The target is a protein from the Patescibacteria group that contains an RNA polymerase sigma-70 region 4 domain, and the sequence used may be only part of it. The site is mostly helical, with hydrophobic side chains bordered by charged ones and a short loop. The binder is a 126-residue nanobody, numbered sequentially rather than by an antibody scheme.

Target: MSSKANKTVGYLLSLIKSSDKLNAREKDILTGRIKGETLKKIGKRYEVTAERIRQKEEEAILKLKKNIYQLILFSKLDNKINK

Starting binder: QVQLVESGGGLVQAGDSLRLSCAASGRTFLINAIAWFRQAPGKEREFVAAIKWLGSSTYYADSVRGRFTISKDNAKNTVNLRMNSLKSEDTAIYYCAAQSILQLVVSPDPEEYVYWGQGTQVTVSS

A model of the two together, with the target as the first chain:
Amino acid sequence: MSSKANKTVGYLLSLIKSSDKLNAREKDILTGRIKGETLKKIGKRYEVTAERIRQKEEEAILKLKKNIYQLILFSKLDNKINK
Amino acid sequence: QVQLVESGGGLVQAGDSLRLSCAASGRTFLINAIAWFRQAPGKEREFVAAIKWLGSSTYYADSVRGRFTISKDNAKNTVNLRMNSLKSEDTAIYYCAAQSILQLVVSPDPEEYVYWGQGTQVTVSS
């Protein structure tokens, strides 16, 4: 994983952790997804289907939509500008 | 919700070329990468190629590197797979799949893809 990808992961995790828009389960789901957990694995943890976790992930992303998108886009633009 | 629709499959001869398209619609800001997978009868789904939705990085399975090219048209929200020098071993149902925006690393594991198309059949006769 490149140095820039590591920084982006850190920023995403910090954004999720500090959010006042997300409950603890939403934070756990998004954190697990960023760390590479599958929907199926998370679903087993909460005794729900993978599809239910996908829906929860989508809902949580929408609550942070602008901030997440700006962070991802900024990492791409910063890369272009610095080169 | 993200919808993915594949097109362009068909019956061709070994050595021929074919172009598959994957049209993405809905909440496409949810996508990190679009990938093609394929599944031959009696086999598991196999990673073929992927492209980052934001940016231009591409990834290929060793079995198709140099023969297949993945590209995207941002204006049309489509991802294309140009398949050259087709072999009988390329015969499969080809699926377009999308990875969540939060998964920053493109993966060859189909379980890491959350949106899937219906598939398009590619048959290469010898």
């Amino acid at each position: 994983m490149s140095s820039k990808a590591n920084k982006t992961v850190g920023y995403l995790l910090s954004l999720i952790k500090s959010s006042d828009k997300l409950n603890a389960r939403e934070k756990d789901i998004l954190t697990g997804r960023i760390k590479g957990e599958t929907l199926k694995k998370i679903g087993k943890r909460y005794e729900v289907t993978a599809e239910r976790i996908r829906q929860k992930e989508e809902e949580a992303i929408l609550k942070l939509k602008k901030n997440i998108y700006q962070l991802i886009l900024f990492s791409k633009l910063d890369n272009k500008i610095n080169k | 919700q993200v919808q993915l629709v594949e097109s362009g499959g068909g019956l061709v001869q070994a050595g021929d070329s074919l172009r598959l398209s994957c049209a993405a619609s809905g909440r496409t800001f949810l996508i990190n990468a679009i990938a093609w997978f394929r599944q031959a009868p009696g086999k598991e789904r196999e990673f073929v190629a992927a492209i980052k939705w934001l940016g231009s990085s591409t990834y290929y399975a060793d079995s198709v590197r140099g023969r297949f090219t993945i590209s995207k048209d941002n204006a049309k929200n489509t991802v294309n797979l140009r398949m050259n020098s087709l072999k009988s071993e390329d015969t499969a149902i080809y699926y377009c799949a999308a990875q969540s925006i939060l998964q920053l690393v493109v993966s060859p594991d189909p379980e890491e893809y959350v949106y899937w198309g219906q598939g398009t059949q590619v048959t290469v006769s010898s």

All structures and changes in binding are computed, not measured. Each trial is compared with the incumbent, the best design up to that point.

## Trial 1

The L54R+I101N variant is predicted to bind less well than the starting design. Binder L54, in CDR2, lies against target Y69, and I101, in CDR3, against target I72. The variant has no reliable pose, but both swaps put polar groups at hydrophobic contacts, a plausible cost.

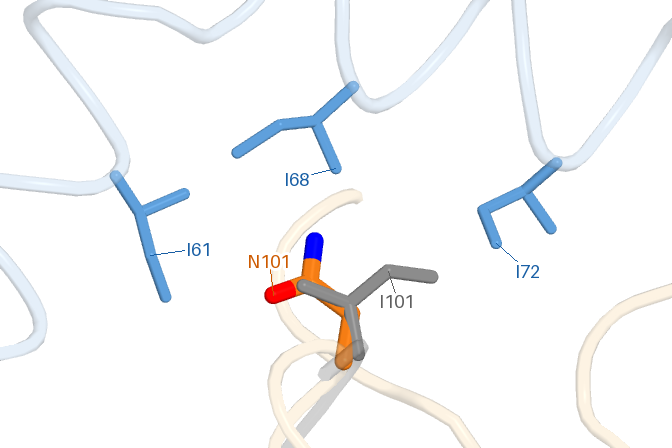
I101N overlaid on the earlier pose near target I61, I68 and I72, with the old side chain gray, the new one orange and target residues blue, as in all close-ups. Here and below, any dashes link polar atoms that lie close in one sampled model; the text counts only contacts that most of the models share.

## Trial 2

For L102R+E111I, the predicted call is worse. In CDR3, L102 sits among target L30, I34, I61 and I68, while E111 only grazes target T38. The variant cannot be placed with confidence. Burying arginine's charge among aliphatic side chains is the likelier problem.

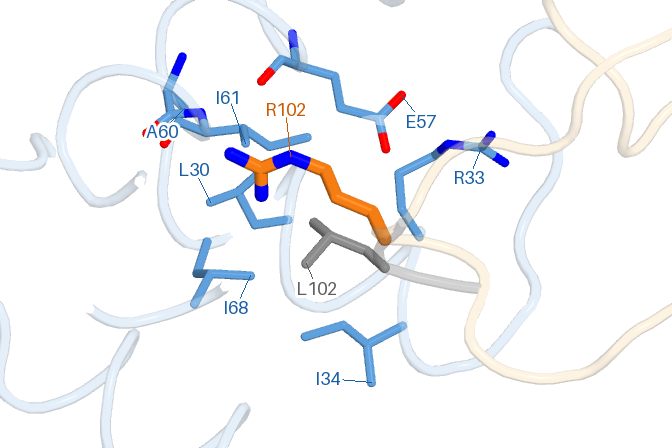
L102R overlaid on the earlier pose, with target L30, I34, I61 and I68.

## Trial 3

L102I+E112Q yields a far tighter predicted binder and becomes the incumbent. Binder I102 keeps target L30, I34 and I61 and trades I68 for L12, while binder I101 picks up I68. In CDR3, E112 only brushes target R33 and G36, whereas Q112 hydrogen-bonds to the G36 backbone. An amide can donate a hydrogen bond where a carboxylate cannot, though either swap may carry the gain.

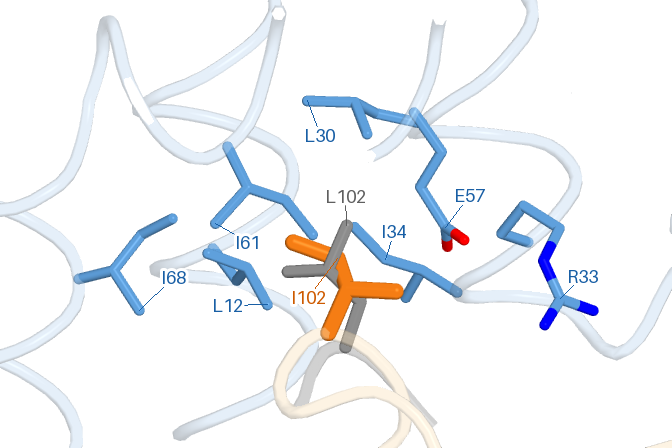
L102I with target L12, L30, I34, I61 and I68.

## Trial 4

R27M+L30Y+Y115H is predicted to disfavor binding. In CDR1, M27 keeps target L62 but lacks R27's salt bridge to E58, and Y30 covers target E58 and I61 as the leucine does. In CDR3, H115 hardly reaches target R54, on which the tyrosine rests. Binder S100 also loses its hydrogen bond to target E57. These losses appear to outweigh a new contact between binder E111 and target T38.

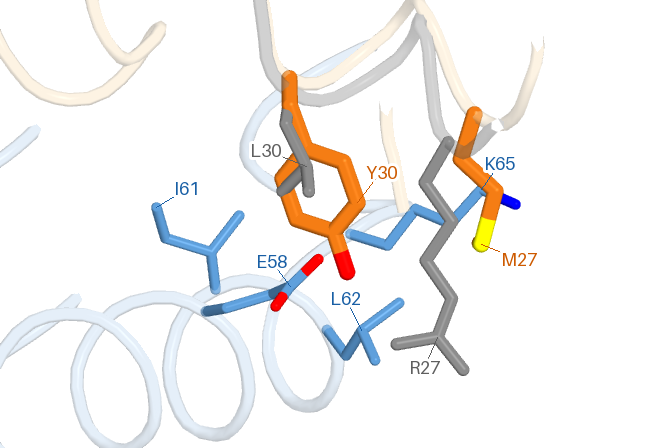
L30Y and R27M with target E58, I61, L62 and K65.

## Trial 5

Set against the incumbent, I101Y+V114I is far inferior in predicted binding. Binder I101 fits among target I61, I68, Y69 and I72, and V114, in CDR3, meets target L39 and R54. Both replacements are larger and may crowd the interface, but no dependable pose is available to show it.

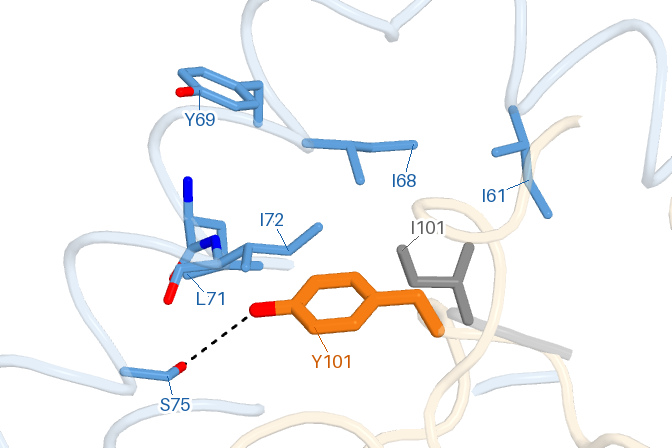
I101Y with target I61, I68, Y69 and I72.

## Trial 6

The computed verdict on L30V+Q103E is worse. In CDR3, E103 forms a salt bridge with target R33 in place of Q103's hydrogen bond. The shorter binder V30, however, almost loses touch with target E58 and I61. The charge pair may not repay the lost packing, or the cost of stripping water from a carboxylate.

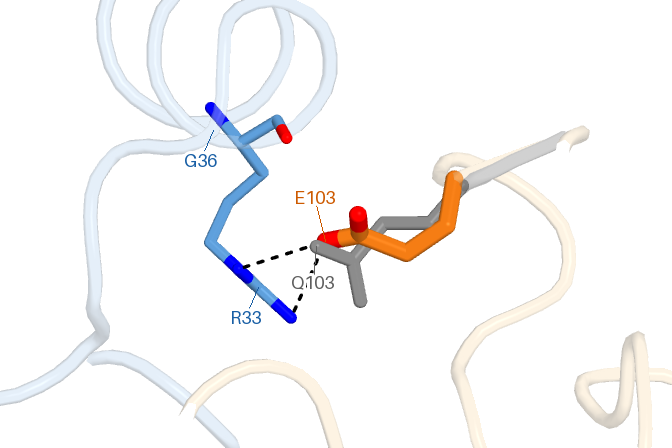
Q103E with target R33 and G36.

## Trial 7

F29Y+I102V+Y115D gives a looser binder in the model. In CDR1, Y29 retains the phenylalanine's contacts with target L62, K65 and Y69. Binder V102, a carbon short of isoleucine, gives up target L12 and L30. Binder D115 scarcely meets target R54 despite their opposite charges, although binder Q1 now does. Reduced packing at 102 and 115 is a reasonable explanation.

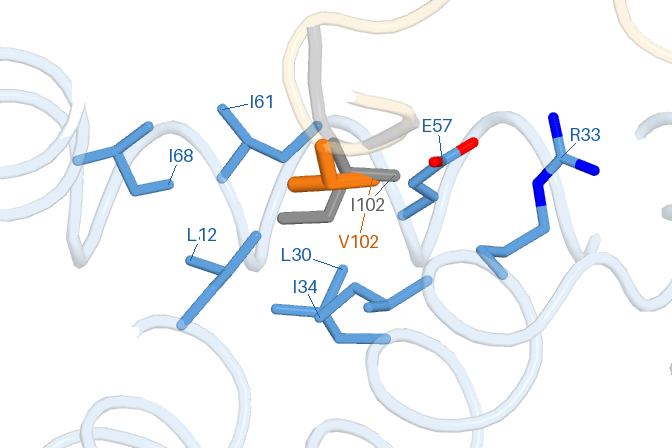
I102V with target L12, L30, I34 and I61.

## Trial 8

I102N+L104I+Y115F is predicted to disfavor binding strongly. In the incumbent, I102 occupies the hydrophobic pocket, its CDR3 neighbor L104 lies along target T8, V9 and L12, and Y115 meets target R54. The variant's pose is uncertain. Asparagine, with no obvious hydrogen-bond partner among the pocket's aliphatic side chains, is the chief suspect.

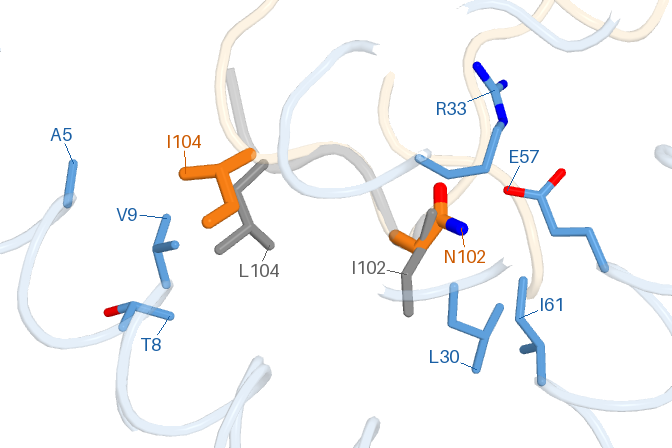
I102N and L104I overlaid on the earlier pose, with target T8, V9, L30 and I61.

## Trial 9

The F29W+I101E variant is computed to bind far less well than the incumbent. Binder F29 rests against target L62, K65 and Y69, and I101 against the adjoining hydrophobic surface. No trustworthy pose emerges. Tryptophan may be too bulky, and glutamate would bring a charge to target I61, I68 and I72.

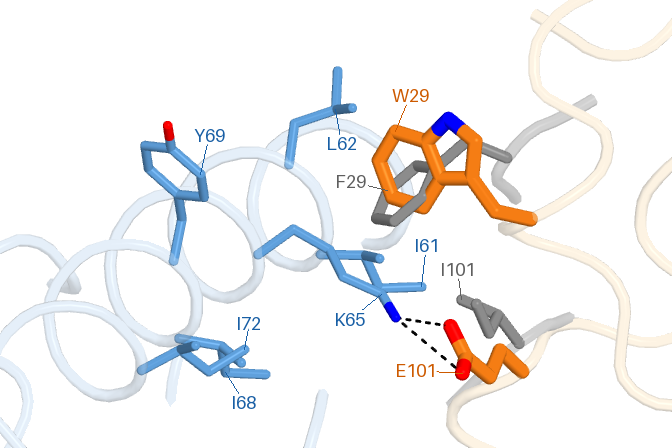
F29W and I101E with target I61, L62, K65, I68, Y69 and I72.

## Trial 10

For F29Q+L104T, the predicted call is far worse. Binder Q29 holds no stable contact, and T104 only skims target T8 and V9, losing L12. Binder I101 also leaves target I68, while E111 gains T38. Both swaps replace nonpolar surface with polar groups, which probably undoes packing on either side of the pocket.

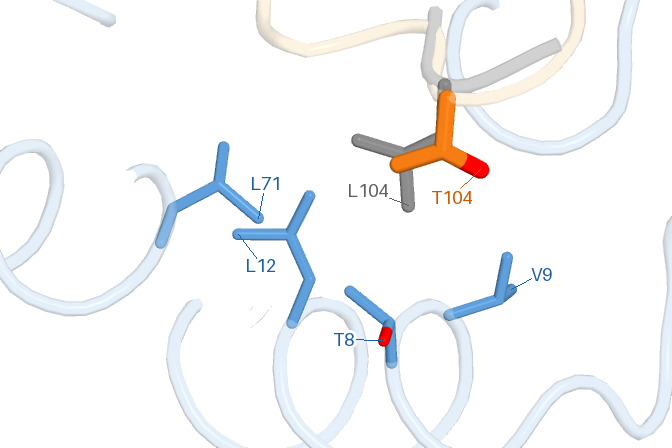
L104T with target T8, V9 and L12.

## Trial 11

V114S+Y115F yields a tighter predicted binder and is carried forward. Binder S114 gives up valine's contact with target L39, stays against R54 and adds a hydrogen bond to R33. Binder F115 rests on R54 as tyrosine does, so the hydroxyl seems dispensable. Binder I101 loses target I68. The new hydrogen bond is a plausible source of the gain, although neither swap is tested alone.

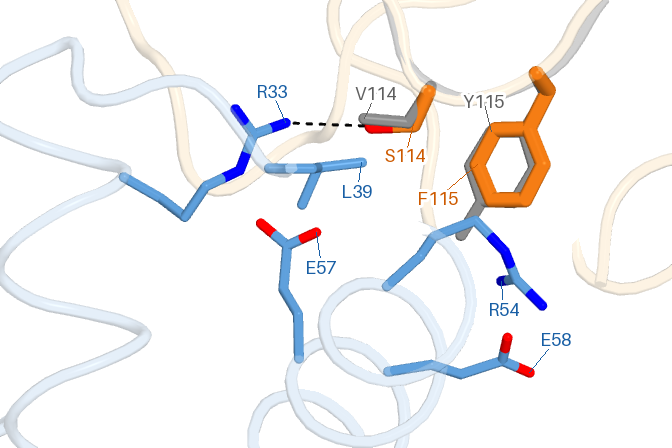
V114S and Y115F with target R33, L39 and R54.

## Trial 12

In the model, F29L+L30F+S114A strongly disfavors binding. The incumbent's F29 contacts target L62 and K65, and its L30 contacts target E58 and I61. Alanine cannot make S114's side-chain hydrogen bond to target R33, and the CDR1 swaps shift aromatic bulk along the loop. Without a credible pose, these effects cannot be separated.

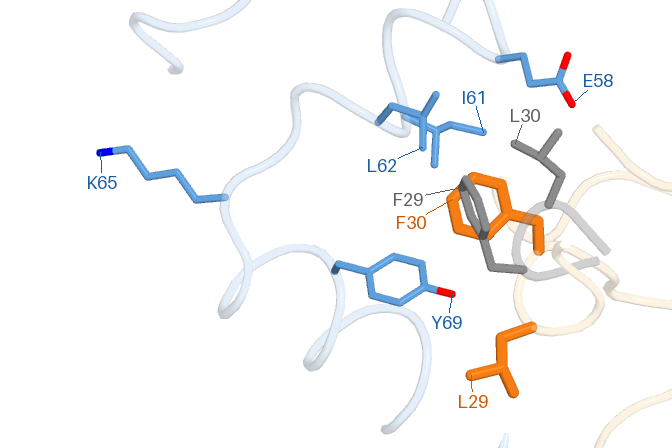
L30F and F29L with target E58, I61, L62 and K65.

## Trial 13

Compared with the incumbent, I102F+S114N is far inferior in predicted binding. Binder F102 keeps isoleucine's partners and adds target I16 and I68, while N114 hydrogen-bonds to target E57 as well as R33. Binder L54 gains target I72 but loses a backbone hydrogen bond to K76. These mostly richer contacts do not explain the result.

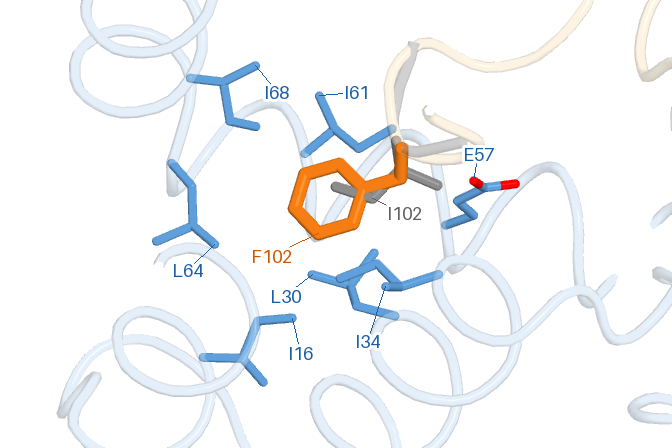
I102F with target I16, L30, I34, I61 and I68.

## Trial 14

The computed verdict on F29L+Q112E+S114V is far worse. Binder L29 makes no lasting contact, E112 loses the hydrogen bond to the target G36 backbone, and V114 exchanges the bond to R33 for contact with L39. Binder S100 also releases target E57, while R27 gains L62. The loss fits the removal of an aromatic contact along with the polar anchors from trials 3 and 11.

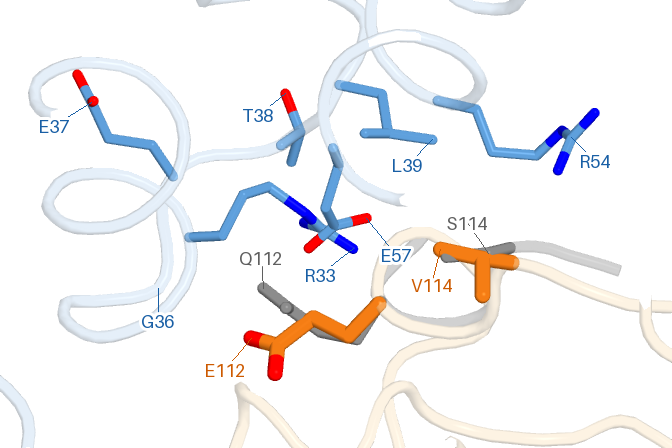
S114V and Q112E with target R33, G36, L39 and R54.

## Trial 15

L54M+I101P+L104Y produces a far looser predicted binder. Binder M54 retains only faint contact with target Y69 and K76. Binder P101 abandons target I61 and I72, and Y104 shifts from V9 and L12 toward A5. Binder I102 trades target L12 for I16, and small gains at binder 111 and 112 do not compensate. Proline and the bulky tyrosine may reshape CDR3.

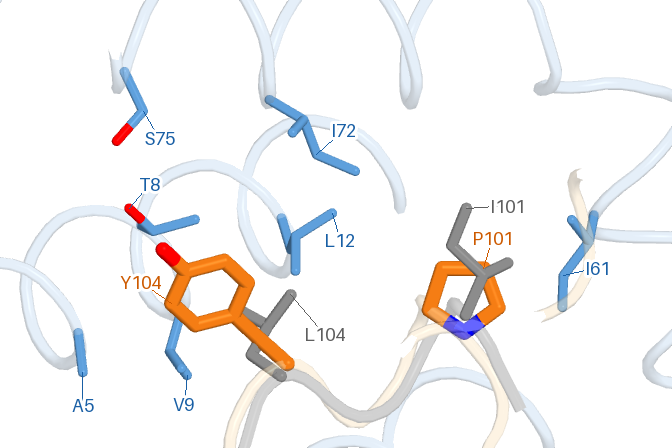
L104Y and I101P with target A5, T8, V9, L12, I61 and I72.

## Trial 16

L54I+S100N+S114I is expected to disfavor binding. Binder N100 preserves serine's hydrogen bond to target E57. Binder I54 keeps target Y69 but loses the backbone bond to K76, and I114 touches L39 at the expense of R33 and R54. The result is consistent with a preference for a polar side chain at 114.

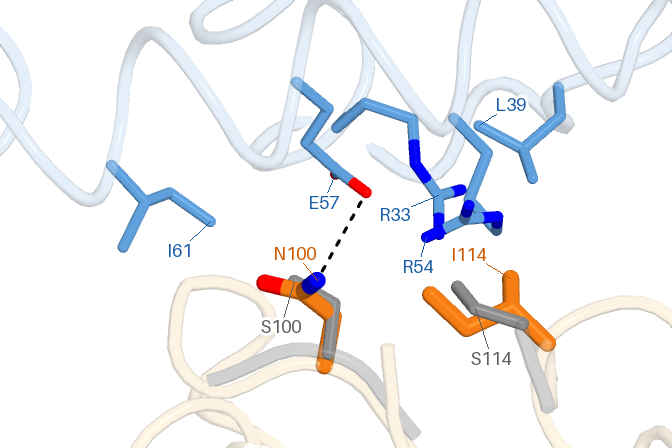
S114I and S100N with target R33, L39, R54 and E57.

## Trial 17

The N32G+I102F+S114N variant is predicted to bind better than the incumbent and replaces it. Binder F102 and N114 make the same contacts as in trial 13. Binder F29 gains target I61 and I68, L54 moves from Y69 and K76 to I72, and I101 loses I72. Only N32G separates this variant from trial 13, so it accounts for the reversal, although neither residue at this CDR1 position steadily touches the target. Glycine may give the loops room or flexibility to settle around F102.

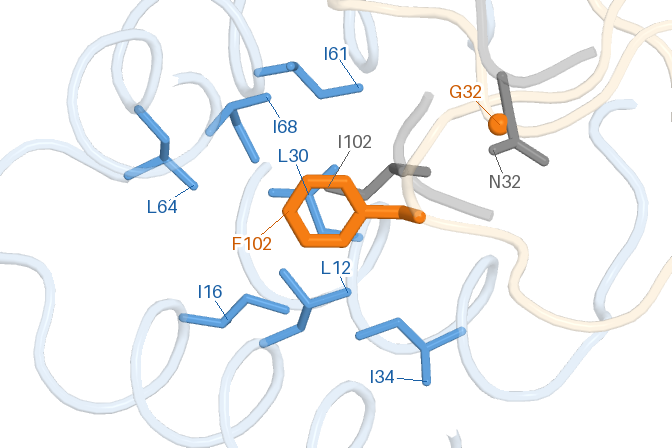
I102F and N32G with target L12, I16, L30, I34, I61 and I68.

## The resulting design

The best design overall is that of trial 17, which differs from the start by N32G+L102F+E112Q+V114N+Y115F. It is predicted to bind far better than the starting design, and its interface is modelled with confidence.

Final binder: QVQLVESGGGLVQAGDSLRLSCAASGRTFLIGAIAWFRQAPGKEREFVAAIKWLGSSTYYADSVRGRFTISKDNAKNTVNLRMNSLKSEDTAIYYCAAQSIFQLVVSPDPEQYNFWGQGTQVTVSS

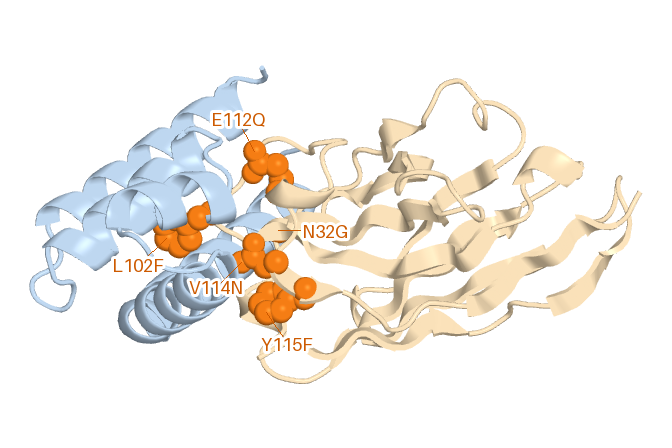
The final complex, with the target pale blue, the binder pale orange and side chains that differ from the start as orange spheres.

The predictions favor a hydrophobic core centered on binder 102, in the pocket formed by target L12, I16, L30, I34, I61 and I68. Isoleucine serves there, as does phenylalanine when accompanied by G32. Binder F29, L30, L54, I101 and L104 surround it with further nonpolar contact, and no variant that changes them improves.

At the rim, the predictions favor neutral hydrogen-bonding side chains: binder Q112 for the target G36 backbone, S114 or N114 for R33, Q103 for R33 and S100 for E57. They also favor keeping binder R27 paired with target E58, and a phenyl ring at 115 against target R54.

Variants with polar or charged residues at 101 or 102, smaller residues at 29, 30, 102 or 104, or a return to nonpolar side chains at 114 all fare worse in the models. Because swaps come in groups, these preferences are inferences. Extra contacts alone do not ensure better predicted binding, which can hinge on a residue with no steady target contact.